Interviewer: How does a nanobody grip a site where exposed backbone and aromatic rings lie among charged side chains? The target is an (S)-ureidoglycine aminohydrolase cupin domain-containing protein.

Target sequence: MSNLTFVDQNNLPEPRKGQPAPDRLVEGNPQFLSWDIAQTADGVVRSGVWEATPGAYRSIKGETFEVCVILSGVSELTEDGCEPRRIGAGDSFVMHPGFVGTWKVIETTRKLWVCRD

Starting nanobody: QVQLQESGGGLVQPGGSLRLSCAASGFTLSSYDMSWVRQAPGEGREWVSSITGGDGNLWYADSVKGRFTIARDNVKNTLYLLMDSLKSDDTAVYYCAKGFGFLLGSARTYWGQGTQVTVSS

Predicted complex (target, then binder):
């Protein structure tokens, strides 16, 4: 077994399909796709690809530390009490444990993520 | 210590409904990914639905989307699966699990004892 895994965006397997819970929905009807790519043996660190269609929802990280790189699309991320930030392809950021905010998907957005719970 | 206890299974006719419950203790349910997984006789475990910790996003297998609803009650520390429009193919033991994606089936996955759902005319 190799210790090197490539993320091939043009050859992703079947995704899991999701949506925000009704009490977290802010606008529209965003629909999510998620692909699991890799994890540590203990499952503490995980990585994958996520995609969302236009709409807005509450983003709450709880105990999760998550690094994100936007691969495509346009979204707006707003932490509660802060100014909105427009994000698009090539942007990267970290959502720390305790993050609470709103993710507005303007154009279908895809991200590469790494998280630790 | 982490414990999960399912209830609410039973015998129903096709087209019927059931609500499964999973009482959690030893951890705050809303902080972790939680899943329902089912196992029909002679088959492997099949992921059904998950709710992710923190943000509460809902995830469904294609076979149940539109018919099943996953939910949680943070006050009661309880996970639910509302099953509507039940079909004979839904007959299985339903397990509550702490985990989602890669974590299901790992050493860190915690499972309940399961509750039997039987759909028969």
């Amino acid at each position: 077994m190799s210790n090197l895994t490539f993320v091939d965006q043009n050859n992703l397997p079947e995704p899991r399909k999701g949506q925000p819970a009704p009490d977290r929905l802010v606008e529209g009807n965003p629909q999510f796709l998620s692909w699991d790519i890799a994890q540590t043996a203990d499952g503490v660190v995980r990585s994958g690809v996520w995609e969302a269609t236009p709409g807005a929802y509450r983003s709450i990280k709880g105990e999760t530390f998550e690094v994100c790189v936007i691969l495509s699309g346009v979204s707006e991320l707003t932490e509660d009490g802060c100014e909105p930030r427009r994000i698009g392809a090539g942007d990267s950021f970290v959502m720390h444990p305790g993050f609470v905010g709103t993710w507005k998907v303007i154009e279908t957005t895809r991200k590469l993520w790494v998280c630790r719970d | 210590q982490v414990q999960l206890q399912e209830s609410g299974g039973g015998l129903v006719q096709p087209g019927g409904s059931l609500r499964l419950s999973c009482a959690a203790s030893g951890f705050t349910l809303s902080s972790y990914d939680m899943s329902w997984v089912r196992q029909a006789p002679g088959e492997g475990r099949e992921w059904v639905s998950s709710i992710t910790g923190g943000d509460g996003n809902l995830w469904y297998a294609d076979s149940v989307k539109g018919r099943f609803t996953i939910a949680r009650d943070n006050v009661k520390n309880t996970l639910y699966l509302l099953m509507d429009s039940l079909k004979s193919d839904d007959t299985a033991v339903y397990y509550c699990a702490k985990g989602f994606g890669f974590l299901l089936g790992s050493a860190r996955t915690y499972w309940g004892q399961g509750t039997q759902v039987t759909v028969s005319s």

Designer: All structures and binding effects here come from evaluating computed interfaces, with nothing measured. Numbering runs sequentially along each chain, without an antibody scheme. Initially, the binder's CDR2 and neighbouring framework pair with the backbone of target K17, Q19 and I60, while CDR3 meets target R16 and D36 through Q39. Each mutant is built on the incumbent, the best binder so far, and replaces it only by doing better.

Interviewer: Is L58S, in CDR2, bad news for binding?

Designer: Yes, predicted binding is far worse. Binder L58 pairs with the backbone of target Q19 and rests against target A21. With serine, the binder cannot be placed reliably, so I can only infer that leucine's nonpolar bulk helps seat this segment.

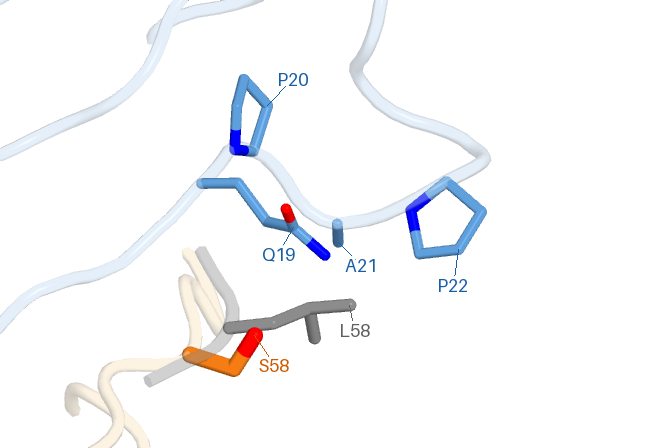
L58S, with the old side chain gray, the new one orange, and target Q19, P20, A21 and P22 blue. Dashes in these pictures mark polar contacts in a single prediction; the text follows the consensus of the predictions, so the two can differ.

Interviewer: Were the binder to carry N57Y/F102V, how would it fare?

Designer: Likely on par with the incumbent, which stays. The CDR2 tyrosine keeps target F32 and also reaches the target's own Y57. In CDR3, phenylalanine covers target D36 through Q39, but valine retains only Q39. Gain and loss may cancel.

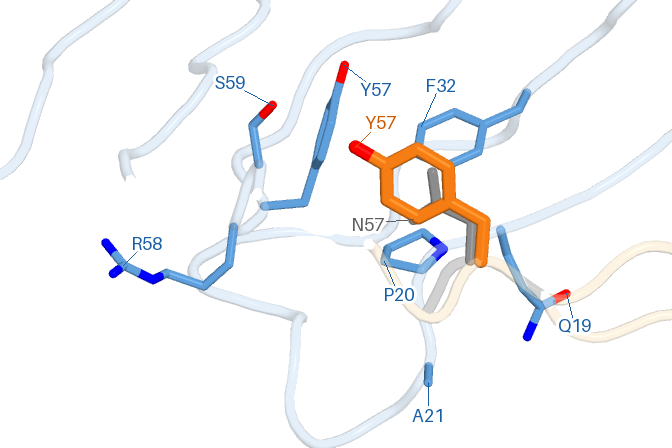
N57Y beside target F32 and Y57.

Interviewer: Is G54E/L58T harmful or helpful to the complex?

Designer: Harmful, by prediction. Binder position 54 loses its backbone hydrogen bond to target R24 and brings negative charge near target D117. Threonine keeps the pairing with target Q19 and adds a hydrogen bond there, but gives up A21. Either repulsion or lost packing could be responsible.

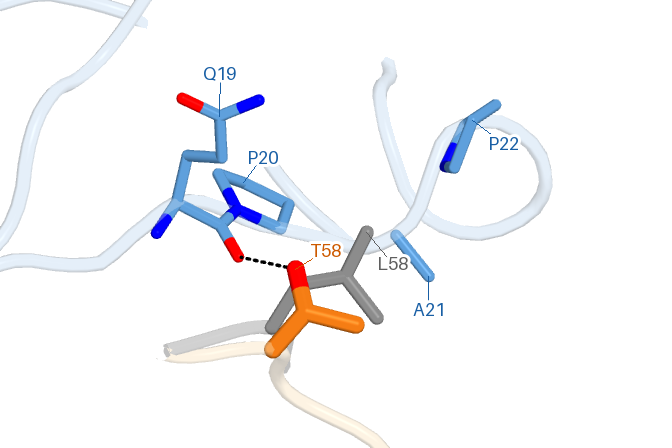
L58T beside target Q19, P20 and A21.

Interviewer: Does G53S/F100I make the association less stable?

Designer: Yes, it is predicted to be less stable. Binder position 53 has no persistent target contact either way, and position 100, in CDR3, still leans on target R16. The contacts leave this decline unexplained.

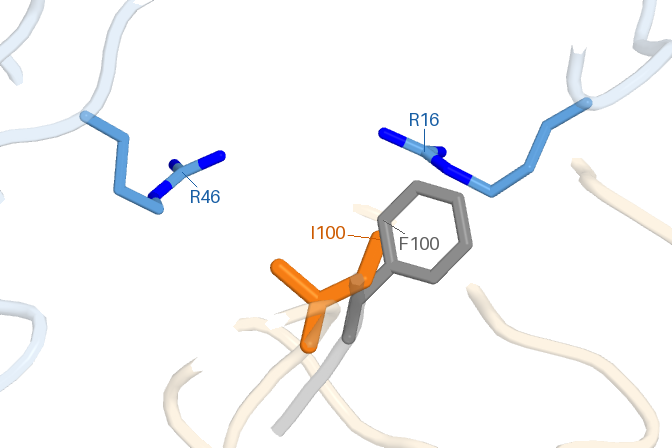
F100I beside target R16 and R46.

Interviewer: Is D55W bad news for binding?

Designer: Yes, modelled binding weakens. Binder D55 uses its backbone to bond with target R24 and I60. Tryptophan lies against target I60, K61 and T64 and hydrogen-bonds to I60, but loses both original backbone links. The extra surface apparently fails to compensate.

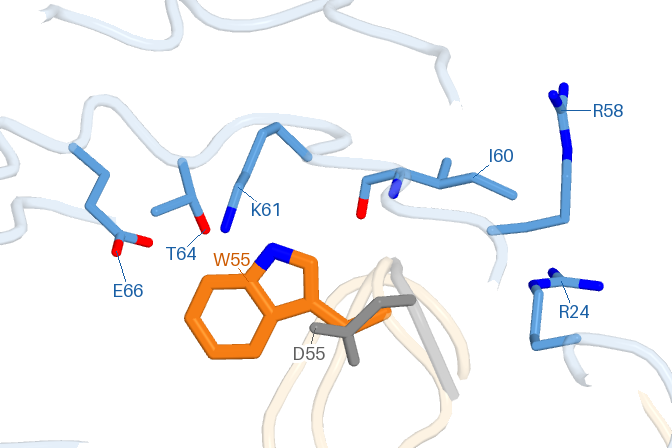
D55W beside target R24, I60, K61 and T64.

Interviewer: How would a binder carrying F102H fare?

Designer: Likely level with the incumbent, so it is not retained. Histidine loses the packing against target I37 and A38, keeps D36 and Q39, and adds a hydrogen bond to Q39. Binder D55 also gains a salt bridge to target K61. Polar contacts may offset the lost nonpolar ones.

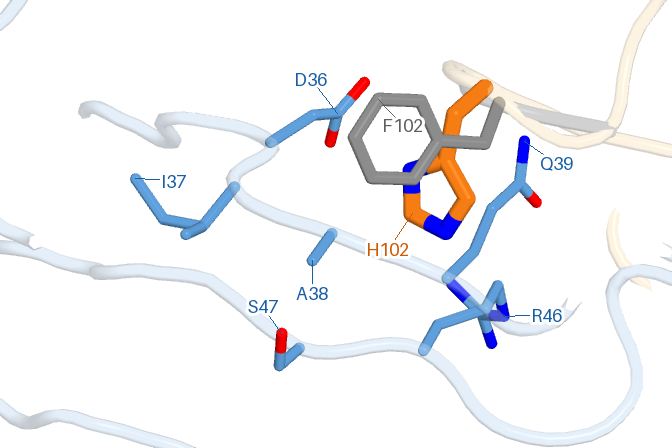
F102H beside target D36, I37, A38 and Q39.

Interviewer: Does G54L/F102Y harm or help the complex?

Designer: It is expected to harm it. Leucine preserves the backbone bond to target R24 and reaches target G62. Tyrosine still touches target Q39, but loses the backbone bond there and the packing along D36 through A38. That loss may dominate, though neither mutation is tested alone.

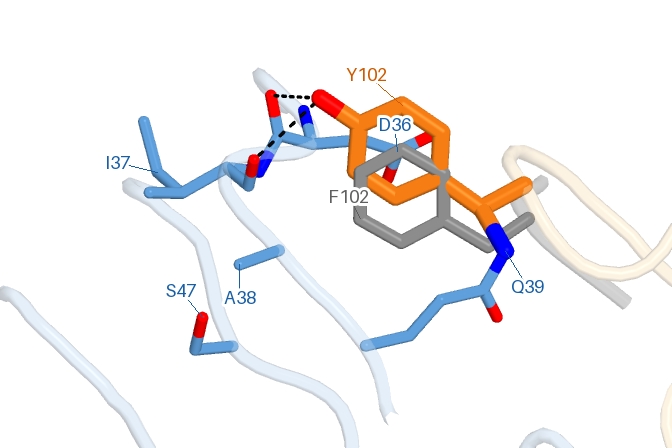
F102Y beside target D36, I37, A38 and Q39.

Interviewer: Does G56L destabilize the association?

Designer: Yes, computed stability falls. Binder G56 only grazes target A21 and R24, whereas leucine presses against both and pairs with the A21 backbone. These added contacts do not explain the decline; perhaps so large a side chain strains the loop.

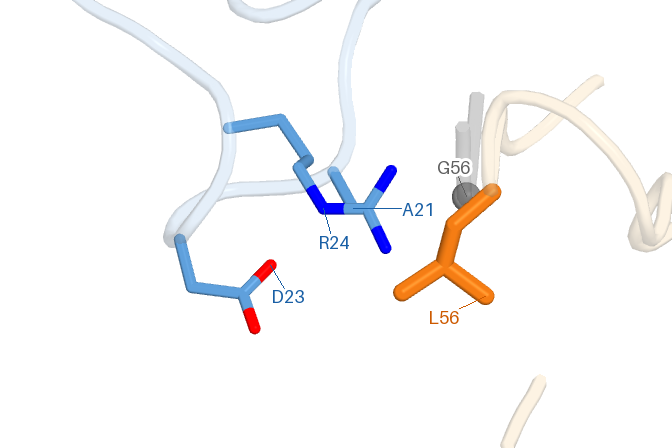
G56L beside target A21, D23 and R24.

Interviewer: Is G54W bad news for binding?

Designer: No, the prediction is good news, and this mutant becomes the incumbent. Tryptophan keeps the backbone bond to target R24 and spreads over target K61, G62 and E63. Its broad ring covers surface that glycine cannot, which seems to outweigh binder D55 losing its backbone pairing with target I60.

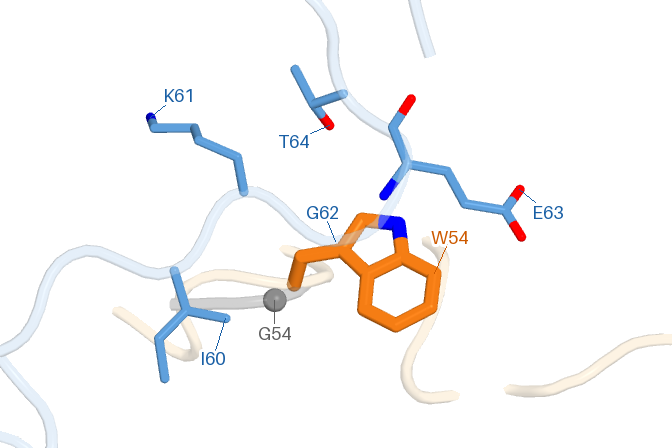
G54W beside target K61, G62 and E63.

Interviewer: Were the binder to add G56A/F100W, how would it fare?

Designer: Likely better, and both mutations carry forward. Alanine turns glycine's glancing contact into backbone pairing with target A21 and packing against R24. Tryptophan, like phenylalanine, lies against target R16, and its larger ring may suit that positive charge. Binder D55 also gains a salt bridge to target K61. The credit cannot be divided.

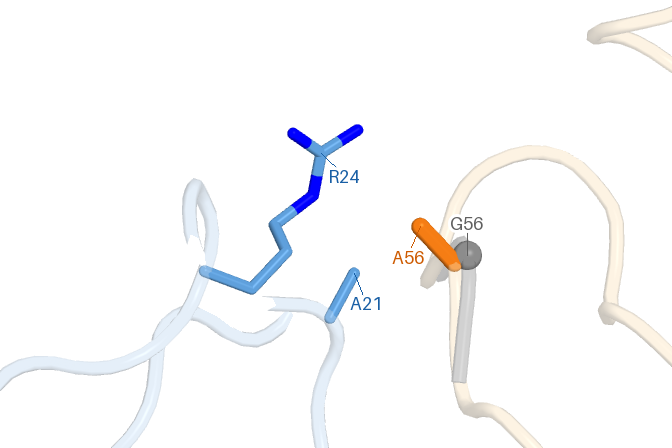
G56A beside target A21 and R24.

Interviewer: Is W54R/D55E harmful or helpful?

Designer: Harmful, according to the prediction. Of tryptophan's packing partners, target I60, K61 and G62, arginine keeps only G62. Glutamate preserves the salt bridge to target K61 but loses aspartate's hydrogen bonds to I60. The pair seems to loosen the hold on this target loop.

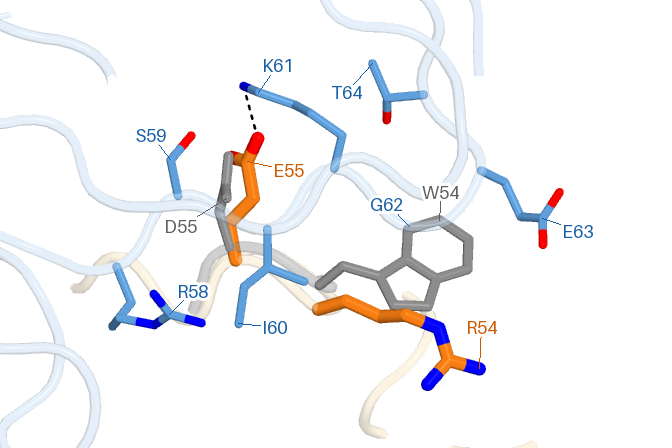
W54R/D55E beside target I60, K61 and G62.

Interviewer: Does D55E/N57Q make the association less stable?

Designer: No, predicted stability rises, making this the incumbent. Each side chain grows by one carbon. Binder E55 keeps the salt bridge to target K61 and one bond to I60, while adding hydrogen bonds to target S59 and R24. Binder Q57 stays against target F32 and now bonds to target W50. Longer reach plausibly helps, and E55 evidently can be accommodated alongside W54 and Q57.

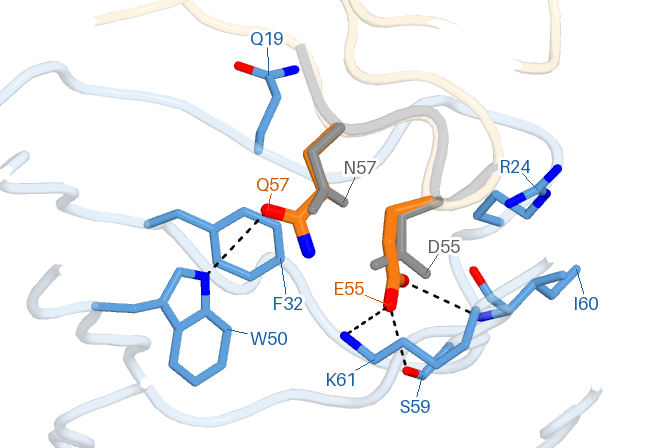
D55E/N57Q beside target F32, W50, S59 and K61.

Interviewer: Is W59D bad news for binding?

Designer: Neither good nor bad in the prediction, so tryptophan stays. Binder W59 spans target R16 through G18, F32 through S34, and W50. Aspartate keeps only R16, but forms a salt bridge with it, while binder Q57 gains a bond to target S34. These polar gains may make up for the lost packing.

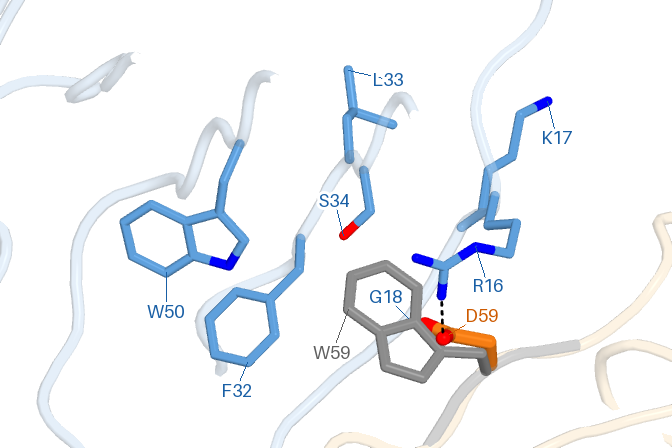
W59D beside target R16, F32, S34 and W50.

Interviewer: How would W54R/Q57F fare against the incumbent?

Designer: Likely worse. Arginine again surrenders the packing against target I60 and K61. Phenylalanine touches target F32 and Y57 but cannot supply glutamine's hydrogen bond to target W50. Binder E55 also loses its bonds to target S59 and I60, suggesting that these neighbouring positions depend on each other.

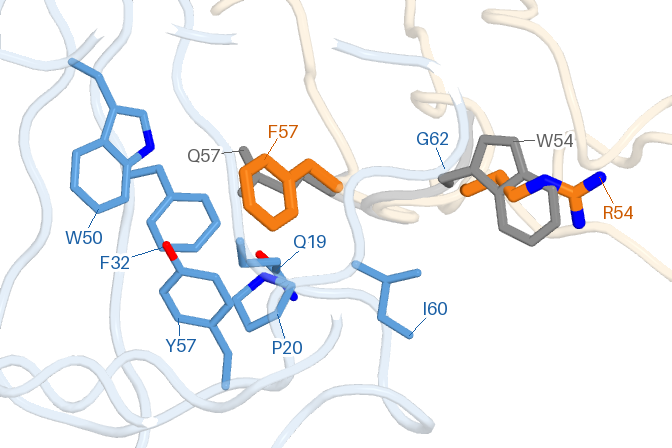
W54R/Q57F beside target F32, W50, Y57, I60 and G62.

Interviewer: Is L58F/W59Q harmful or helpful to the complex?

Designer: Very harmful, by prediction. Binder L58 and W59 together cover target R16 through A21 and the patch around F32. The mutant has no dependable bound arrangement, so its contacts cannot tell us why.

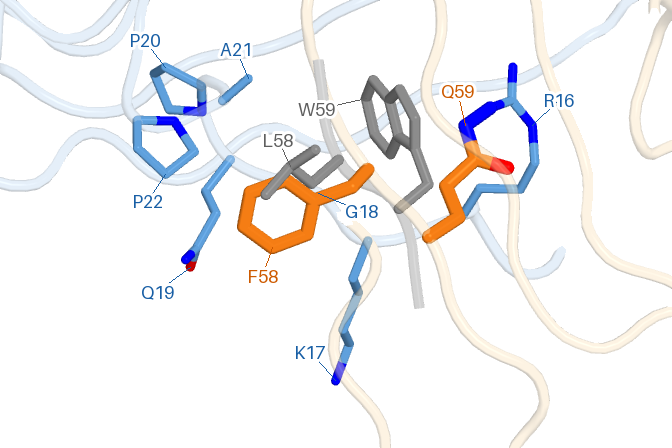
L58F/W59Q beside target R16 through P22.

Interviewer: Does Q57I make the association less stable?

Designer: Yes, modelled stability drops. Isoleucine keeps target F32 and adds P20, but forfeits the hydrogen bond to target W50. Binder E55 also loses its backbone bond to target R24. This single mutation suggests that glutamine's polar tip is worth more here than extra nonpolar contact.

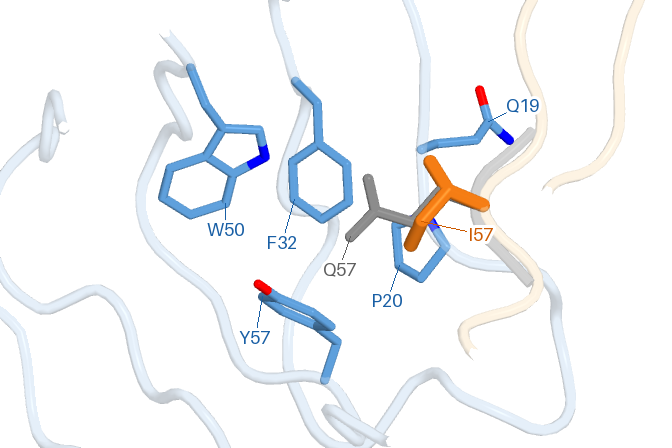
Q57I beside target P20, F32 and W50.

Interviewer: Is L58F alone bad news for binding?

Designer: Yes, the predicted loss is large. Backbone pairing with target Q19 survives, but the packing shifts from target Q19, P20 and A21 to A21 and P22. Binder E55 loses its bonds to target R24 and S59. Being nonpolar is apparently insufficient without leucine's size and shape.

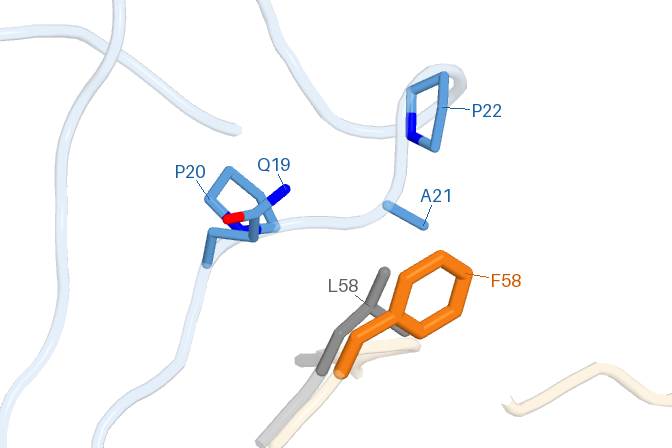
L58F beside target Q19, P20, A21 and P22.

Interviewer: Were the binder to carry A56G/Q57N, how would it fare?

Designer: Likely worse than the incumbent. Both mutations restore starting residues. Glycine loses the backbone pairing with target A21 and the packing against R24, while the shorter asparagine keeps target F32 but no longer bonds to W50. Either loss could matter.

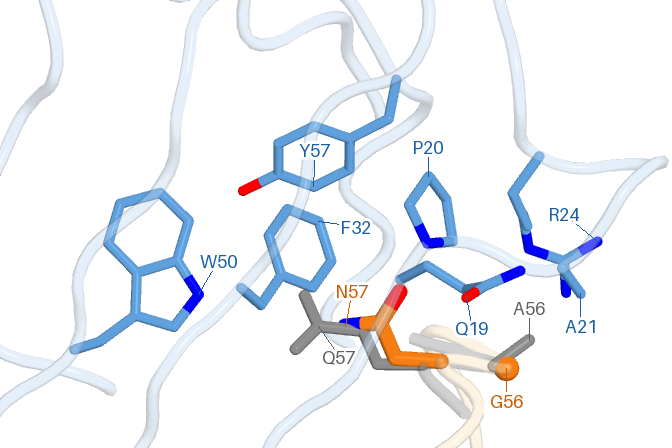
A56G/Q57N beside target A21, R24, F32 and W50.

Interviewer: Does W54Y/L58N harm or help the complex?

Designer: It is computed to harm it greatly. Both positions keep their backbone bonds, but tyrosine loses contact with target K61, and asparagine loses the packing against target Q19 and P20. The other leucine replacements point toward L58N, though this pair cannot isolate it.

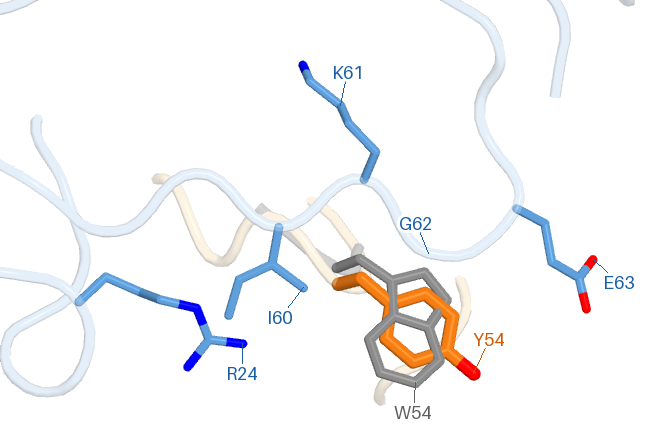
W54Y beside target R24, I60, K61 and G62.

Interviewer: Which design is best overall?

Designer: The one carrying G54W/D55E/G56A/N57Q/F100W. It is predicted to bind far better than the starting nanobody, with a confidently modelled interface.

Final sequence: QVQLQESGGGLVQPGGSLRLSCAASGFTLSSYDMSWVRQAPGEGREWVSSITGWEAQLWYADSVKGRFTIARDNVKNTLYLLMDSLKSDDTAVYYCAKGWGFLLGSARTYWGQGTQVTVSS

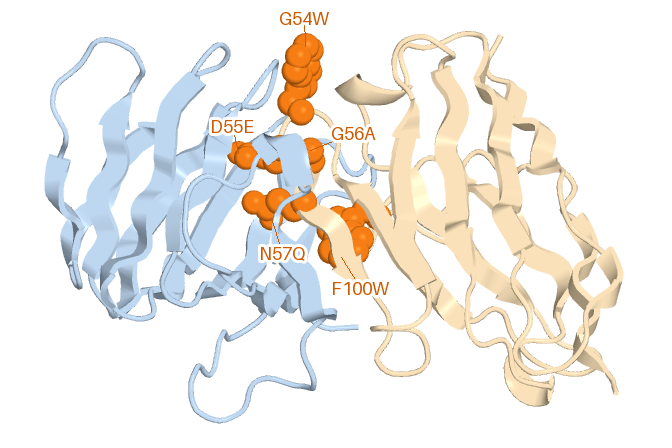
The final complex, with the target pale blue, the binder pale orange, and side chains that differ from the start as orange spheres.

Interviewer: What does this target want from a binder?

Designer: The predictions favor an interface carried by CDR2 and the adjoining framework, with binder A56, L58 and Y60 pairing with the backbone of target A21, Q19 and K17. Leucine at 58 is the clearest preference, since every mutant replacing it fares worse. Tryptophan at 54, covering the target loop around K61, helps in its own right.

They also favor glutamine at 57, bonding to target W50, together with glutamate at 55, reaching target S59 and K61. A small alanine at 56 and a tryptophan at 100, against target R16, are supported as a pair. Binder positions 59 and 102 look more tolerant, accepting aspartate and histidine respectively, with polar bonds replacing some packing.

The predictions argue against tryptophan at 55, leucine at 56 and isoleucine at 57, and, less directly, against charged residues at 54. Added bulk seems to pay only where it fits without disturbing too much of the surrounding hydrogen-bond network.